The binder covers a sheet of strands on the Gp37 protein from Lentisphaerota, along with the loops and a short helical stretch that border it. The middle of this surface is largely nonpolar, while its edges carry charged side chains. All structures and binding outcomes here come from computation, not experiment.

Target sequence: MSEVLKLAEAVTAELAEYNAELLFYPEFELRDLETMKVAVVPVATEYKTLSRASHEELLKVQIGFMKRGIEDELPELLHTVERIGLGFLNKKLAGAICIGVGYNPIYSPEHLRERRQFTSVMELTFKQIR

Starting design, a 75-residue minibinder: SESMLMQMLRNAATFRIYVTFFMLNAKAEGNEEMIERGRELLERMLAEGSDEVAEELVEEFMDLEDEFEEELEAQ

Computed backbone of the complex, before any changes:
């Protein structure tokens, strides 16, 4: 099993309280449609050159968050997503440590304005532990 | 000019997340046609095997989202 897939599985397990689902397998089960939905996607393994003789392995995982039909919930949803992201920073999972948390976007103005939908995408960057 | 959403959807992982959420929304409405159309977009993206999603595929998805929303507003 690839390292990034193992990491994505561990991230999904960390988000079990949100019923997070891993989006790697060919079939995706459509479950509970009334709460915030959380989807985890393994993205990539990247190699970053540190010197002529060494490199750093970076593992990237994305987490999508969605809730439909929101009214006054945006501040609470933003707080929740930010808290989840901070909870990963410096966490060790599947032999790697989270060294970065970013959002692109933290919410979609287009989805909010046009569909009354909160949509957020978080990217976690992990560094392999030797 | 290209919208921020279009730019974000060029990333394959982001595209997969957004289309999956669309299909969940369609399921909540009992709209099997929209579920199947979303699935077809995902299958085409995965068949390409690229980290970057073709502009045409992104445009098709955004049009599909608009079509779905218009159907909901007409009810």
């Amino acid at each position: 099993m690839s390292e990034v897939l193992k990491l994505a599985e561990a991230v999904t397990a960390e988000l079990a309280e949100y019923n997070a689902e891993l989006l790697f397998y060919p079939e995706f089960e459509l479950r509970d449609l009334e709460t915030m939905k959380v989807a985890v996607v393994p993205v990539a393994t990247e190699y970053k050159t540190l010197s002529r003789a060494s490199h750093e392995e970076l593992l990237k995982v994305q987490i999508g968050f969605m809730k439909r039909g929101i009214e006054d919930e945006l501040p609470e949803l933003l707080h929740t997503v930010e808290r989840i992201g901070l909870g990963f920073l410096n966490k060790k999972l599947a032999g790697a440590i989270c060294i970065g948390v970013g959002y692109n976007p933290i919410y979609s103005p287009e989805h909010l304005r046009e569909r009354r939908q909160f949509t957020s995408v978080m990217e976690l960057t992990f560094k392999q532990i030797r | 000019s290209e919208s921020m959403l279009m730019q974000m959807l060029r990333n394959a992982a982001t595209f997969r997340i957004y289309v999956t959420f669309f299909m969940l929304n369609a399921k909540a409405e009992g709209n099997e046609e929209m579920i199947e159309r979303g699935r077809e977009l995902l299958e085409r993206m995965l068949a390409e095997g690229s980290d970057e999603v073709a502009e045409e595929l992104v445009e098709e998805f955004m049009d599909l989202e608009d079509e779905f929303e218009e159907e909901l507003e007409a009810q």

The binder's second helix lays Ile17, Tyr18 and Phe21 across the sheet, and its fourth meets target His111 and Arg115. Each step modifies the current lead, the best design so far, and replacements are carried forward only where stated.

Step 1. If the binder takes on F21W+E29F, its engagement with the target will likely be severely impaired. Binder Phe21 originally lies on target Ala39, Gly64, Phe65 and Met66, and binder Glu29 pairs with target Arg68. The variant cannot be placed reliably, so crowding by tryptophan and loss of the salt bridge are only possible causes.

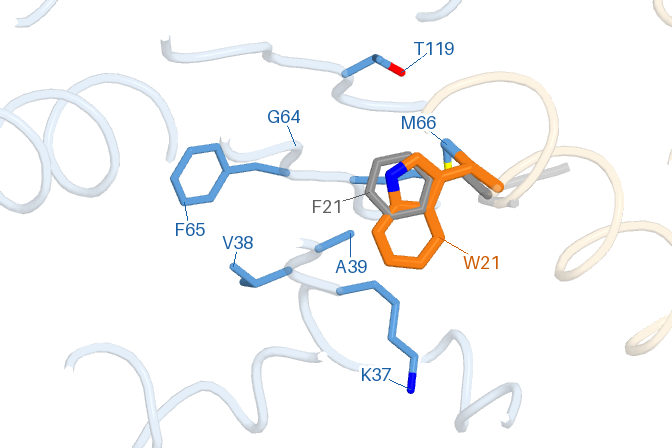
F21W near target Ala39, Gly64 and Met66, with the old side chain gray, the new one orange and target residues blue. In every panel, a dashed line is a polar contact in that particular model; the text counts only contacts that most of the models share.

Step 2. Relative to the current lead, T20M+L72Q hardly alters the predicted association. Binder Met20 rests on target Leu23 and Phe28 just as threonine does, and binder position 72 gives up only a glancing contact with target Arg68.

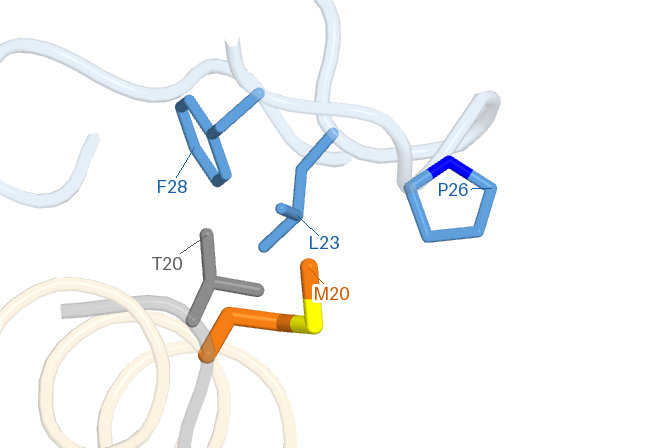
T20M beside target Leu23 and Phe28.

Step 3. T20I+N25Q is predicted to leave the design a poorer binder. In the lead, binder Asn25 leans on target Arg68 and hydrogen-bonds to target Gln117. A longer amide might misalign that bond, but the variant has no dependable bound model, and the isoleucine could also be responsible.

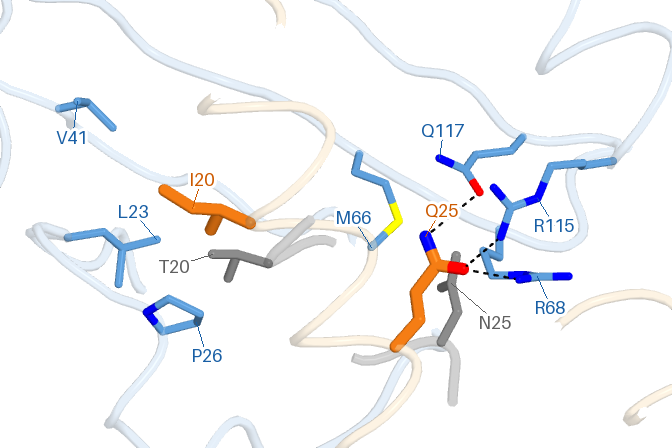
T20I+N25Q with target Leu23, Arg68 and Gln117.

Step 4. For F21T+K27L, the binding forecast is strongly unfavorable. No trustworthy complex emerges. Binder Lys27 has no lasting contact to lose, so suspicion falls on threonine being too small to cover the phenylalanine's patch of sheet.

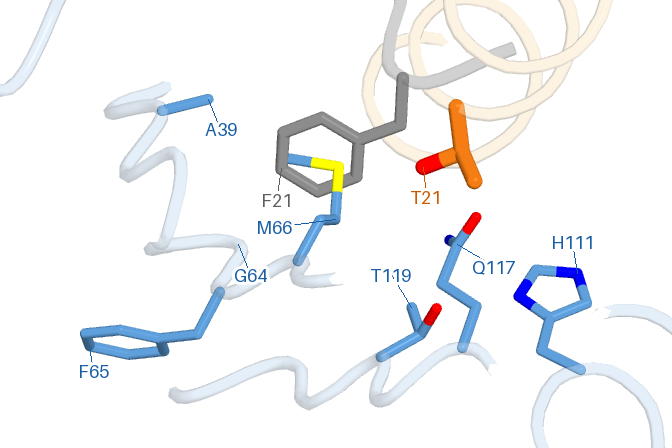
F21T with target Ala39, Gly64 and Met66.

Step 5. With E65D+L72W, engagement will likely be preserved. Binder Asp65 keeps the salt bridge to target Arg115 but lacks glutamate's hydrogen bond to target His111, while binder Trp72 settles against target Arg68. Gains and losses, here and elsewhere, may cancel.

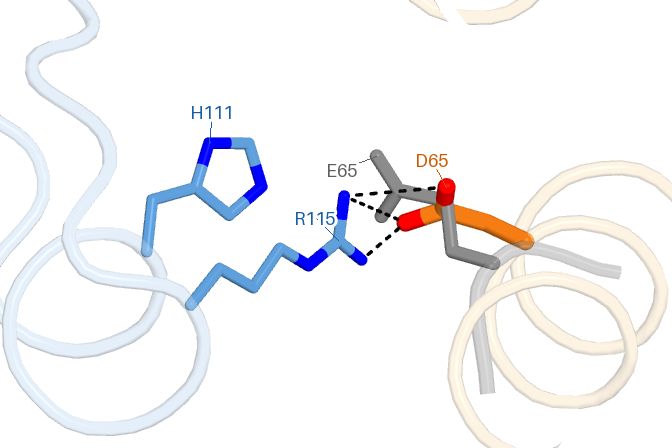
E65D beside target His111 and Arg115.

Step 6. Relative to the current lead, R16S+E65K weakens the modelled association. Binder Ser16 loses arginine's hydrogen bonds to the backbone of target Leu23 and Phe24. Binder Lys65 no longer engages target His111 or Arg115, plausibly because a positive charge now faces the arginine.

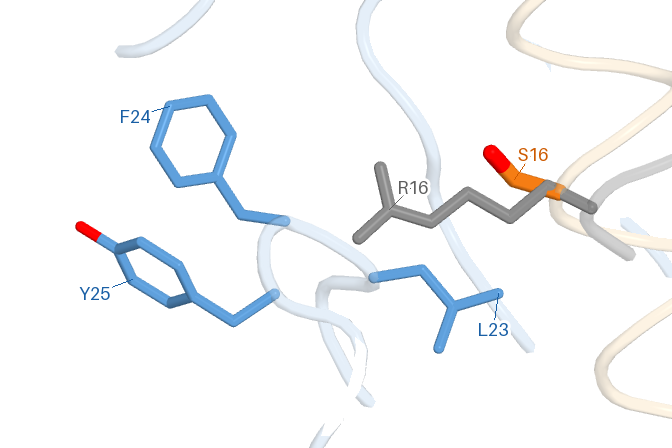
R16S near target Leu23, Phe24 and Tyr25.

Step 7. A13L+E69D is predicted to make a poorer binder. Binder Leu13 fits more closely against target Val43 and Gln62 than alanine does, and binder Asp69 adds a salt bridge to target Arg115. These apparent gains do not explain the decline.

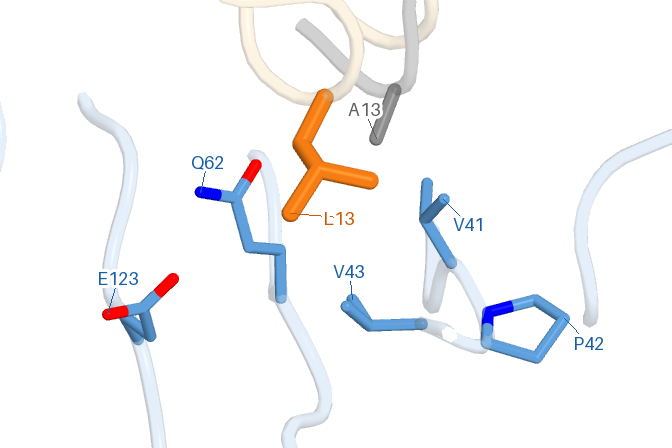
A13L near target Val41, Val43 and Gln62.

Step 8. The predicted effect of R16L+L24E on binding is favorable, and this variant becomes the current lead. Binder Leu16 trades backbone hydrogen bonds for nonpolar contact with target Val41, while staying on target Leu23. Binder Glu24 retains leucine's contacts with target Leu30 and Lys37, forms salt bridges with target Arg31 and Lys37, and hydrogen-bonds to that arginine's backbone. These attractions plausibly outweigh repulsion from nearby target Glu21.

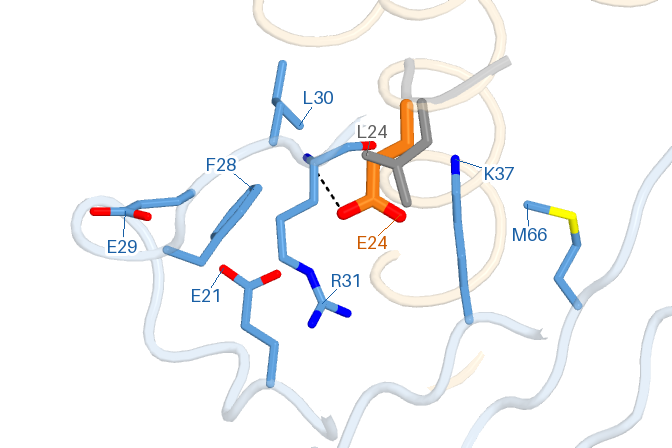
L24E among target Glu21, Leu30, Arg31 and Lys37.

Step 9. If the binder takes on F68L+E69N, engagement will likely be impaired. Both original residues only graze the target, and neither replacement adds a contact. Binder Glu24 loses its hydrogen bond to target Arg31, but the local contacts offer little explanation.

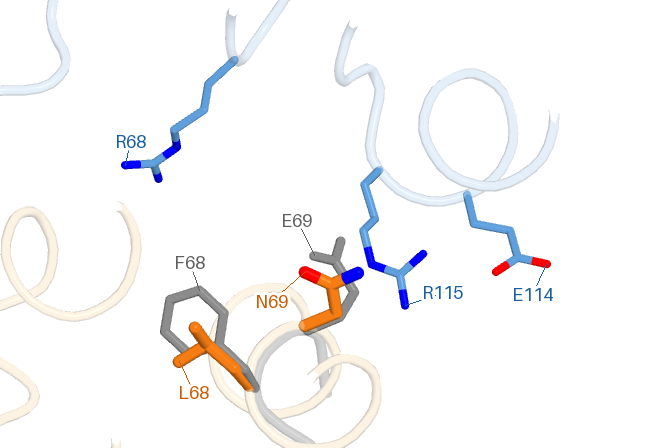
F68L+E69N near target Arg68, Glu114 and Arg115.

Step 10. Compared with the current lead, E24D+R39K weakens the computed association. Binder Asp24 keeps the backbone hydrogen bond but loses the salt bridges to target Arg31 and Lys37, suggesting that the acid needs glutamate's reach. Binder position 39 also loses its faint contact with target Tyr25 and Leu30.

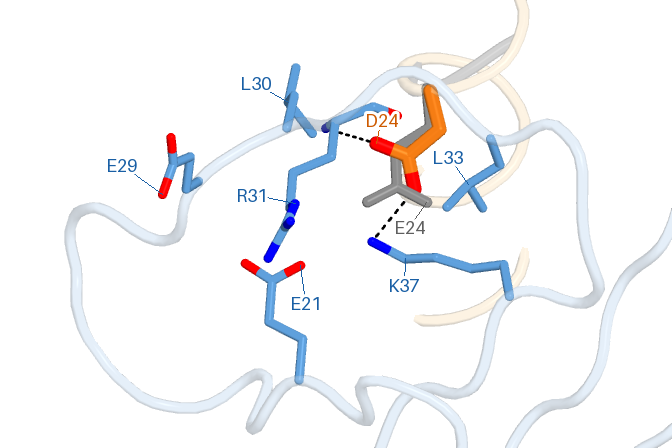
E24D near target Arg31 and Lys37.

Step 11. D66E+E69D is predicted to leave binding about unchanged. The salt bridge to target Arg115 passes from binder position 66 to position 69, which looks like an even exchange.

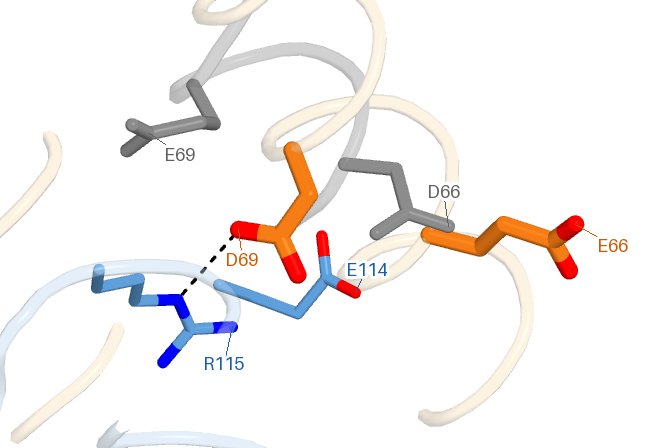
D66E+E69D beside target Glu114 and Arg115.

Step 12. For R39F+E65Y, the computed outcome is strongly unfavorable. Tyrosine cannot reproduce the salt bridge from binder Glu65 to target Arg115. Without a reliable placement of the variant, however, the share due to either replacement is unknown.

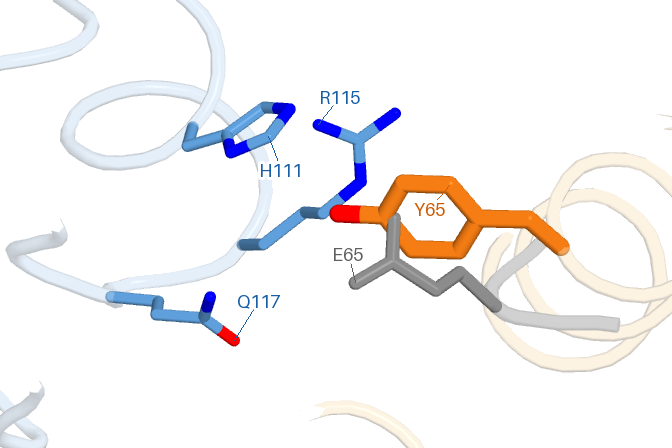
E65Y near target His111, Arg115 and Gln117.

Step 13. With E24L+E73D, engagement will likely suffer. Leucine, restored at binder position 24, touches target Phe28 and Leu30 but cannot pair with target Arg31 or Lys37. Binder position 73 stays off the target either way, which supports the inference that binder Glu24 contributes to the earlier gain.

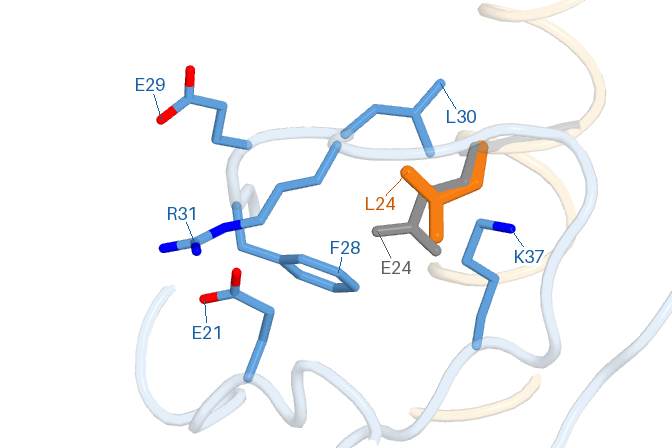
E24L among target Phe28, Leu30, Arg31 and Lys37.

Step 14. Relative to the current lead, I35D+R39N greatly weakens the predicted association. Both binder positions lose their light touch on target Leu30, and binder Met23 and Glu24 lose hold of it too. The new polar groups may unsettle the packing around this nonpolar loop residue.

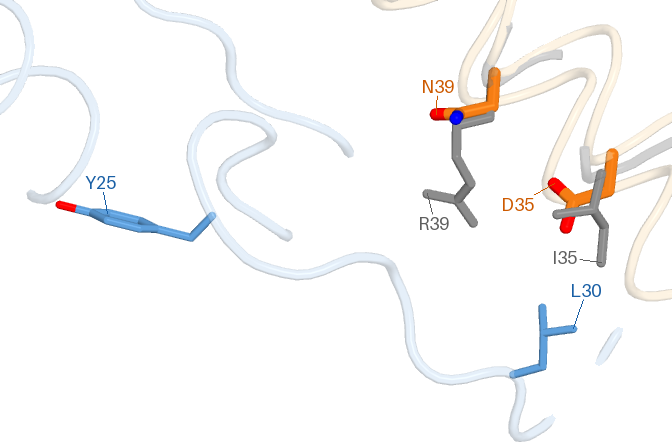
I35D+R39N near target Tyr25 and Leu30.

Step 15. L9Q+L42I is predicted to make a better binder, and both replacements join the current lead. Binder position 9 has no persistent contact before or after, and binder Ile42 merely brushes target Phe28, where leucine lies against both Tyr25 and Phe28. Elsewhere, binder Met4 gains target Glu110 and His111, and binder Gln7 gains target Asn104, as binder Leu5 and Met8 lose contacts. A shift of the first helix may account for the improvement.

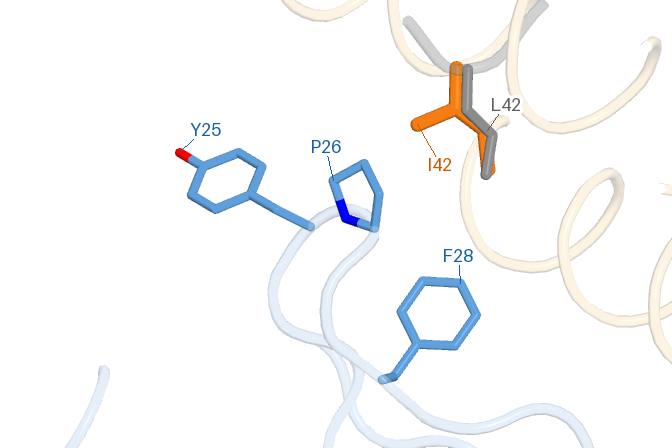
L42I beside target Tyr25, Pro26 and Phe28.

Step 16. The expected effect of E24R+K27R is strongly unfavorable. Binder Arg24 pairs with target Glu21 instead of Lys37, and binder Arg27 adds a hydrogen bond to the backbone of target Leu30. Extra positive charge near target Arg31 and Lys37 may cost more than these bonds return. Binder Glu29 also loses its bridge to target Arg68.

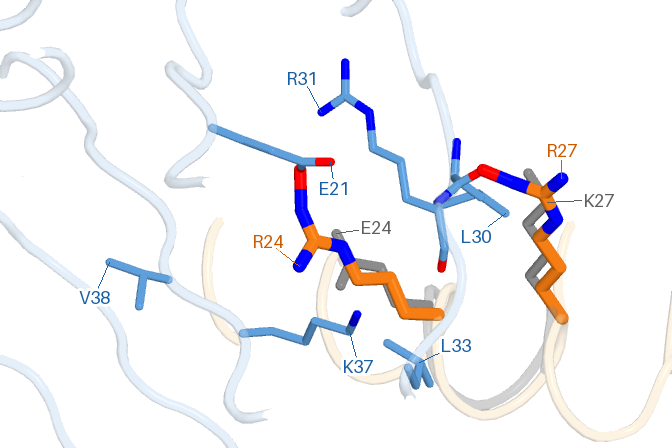
E24R+K27R among target Glu21, Leu30, Arg31 and Lys37.

Step 17. If the binder takes on F21M+E29S, engagement will likely be badly impaired. The bound arrangement becomes uncertain. Flexible methionine may substitute poorly for a flat ring over target Gly64, and serine cannot form a salt bridge with target Arg68.

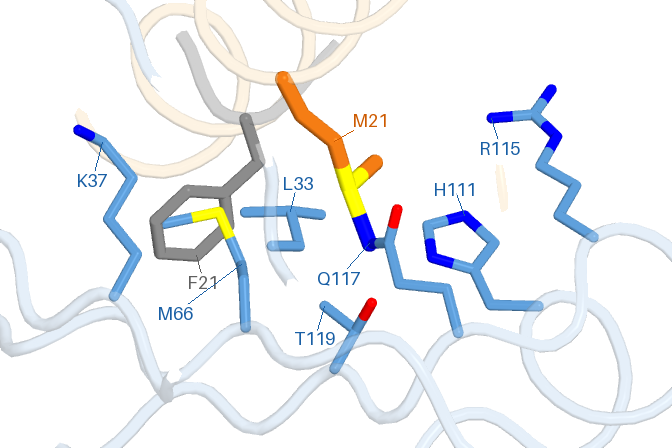
F21M with target Lys37, Met66 and Thr119.

Step 18. Against the current lead, M8A+E65M sharply weakens the modelled association. Binder Met65 still touches target Arg115, but without the salt bridge or the hydrogen bond to target His111. Binder Ala8 only skims target Asn104, and binder Met4 and Gln7 lose their recently gained contacts, so either replacement could contribute.

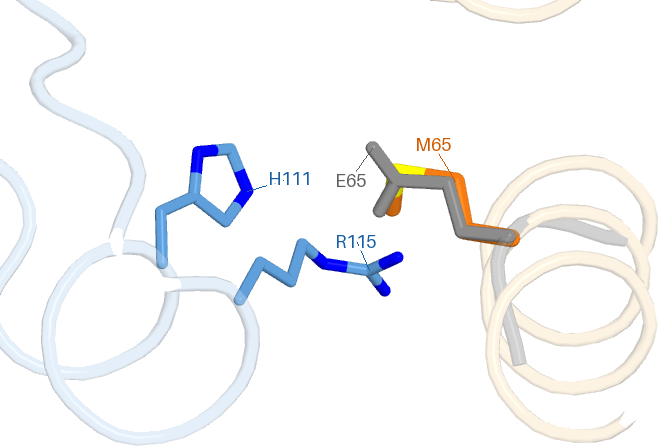
E65M beside target His111 and Arg115.

Step 19. R10S+E69H is predicted to yield a better binder, which becomes the current lead. Where glutamate makes only marginal contact, binder His69 hydrogen-bonds to the backbone of target Glu114 and rests against target Arg115. This is a plausible source of the gain, though binder position 10, with no steady contact in either form, could act indirectly.

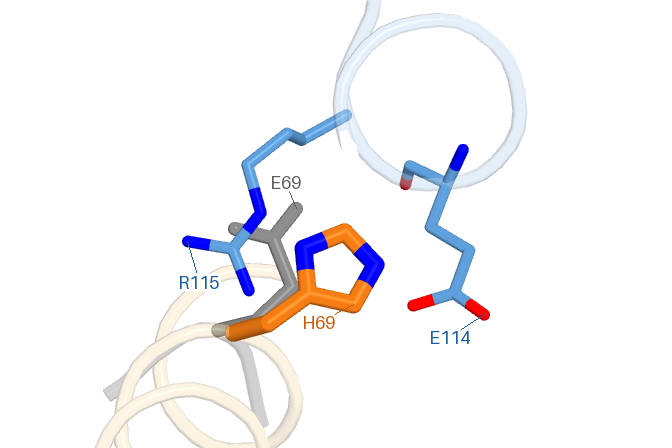
E69H beside target Glu114 and Arg115.

The best design overall carries L9Q+R10S+R16L+L24E+L42I+E69H. It is predicted to bind far better than the starting design, and its interface is modelled with confidence.

Final sequence: SESMLMQMQSNAATFLIYVTFFMENAKAEGNEEMIERGRELIERMLAEGSDEVAEELVEEFMDLEDEFHEELEAQ

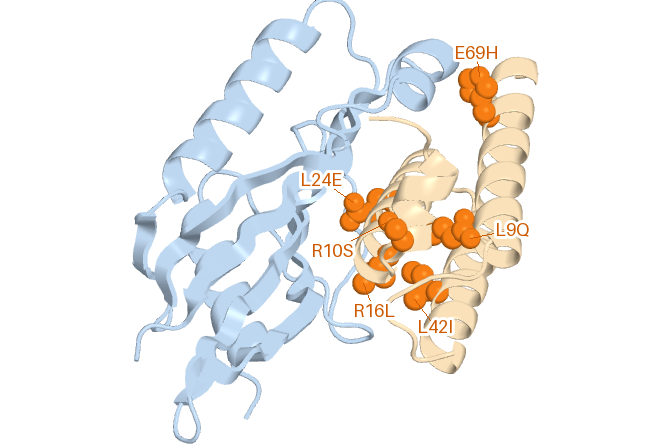
The final complex, with the target pale blue, the binder pale orange and side chains that differ from the start as orange spheres.

On this target, the predictions favor a largely nonpolar helix face over the sheet, formed by binder Leu16, Ile17, Tyr18 and Phe21. Around it, binder Thr14, Asn25 and Glu29 make polar links to target Gln62, Gln117 and Arg68, respectively. Every variant lacking binder Phe21 fares far worse, although each carries a second replacement.

At one edge, the predictions favor glutamate at binder position 24, long enough to reach target Arg31 and Lys37, with nonpolar binder Met23 and Ile35 around target Leu30. At the other, they favor an acid at binder position 65, near target His111 and Arg115, and histidine at binder position 69. With the caveat that replacements come in pairs, they argue against altering the binder's ring at 21, shortening, neutralizing or reversing its acid at 24, removing its acid at 65, or disturbing its Ile35 and Arg39.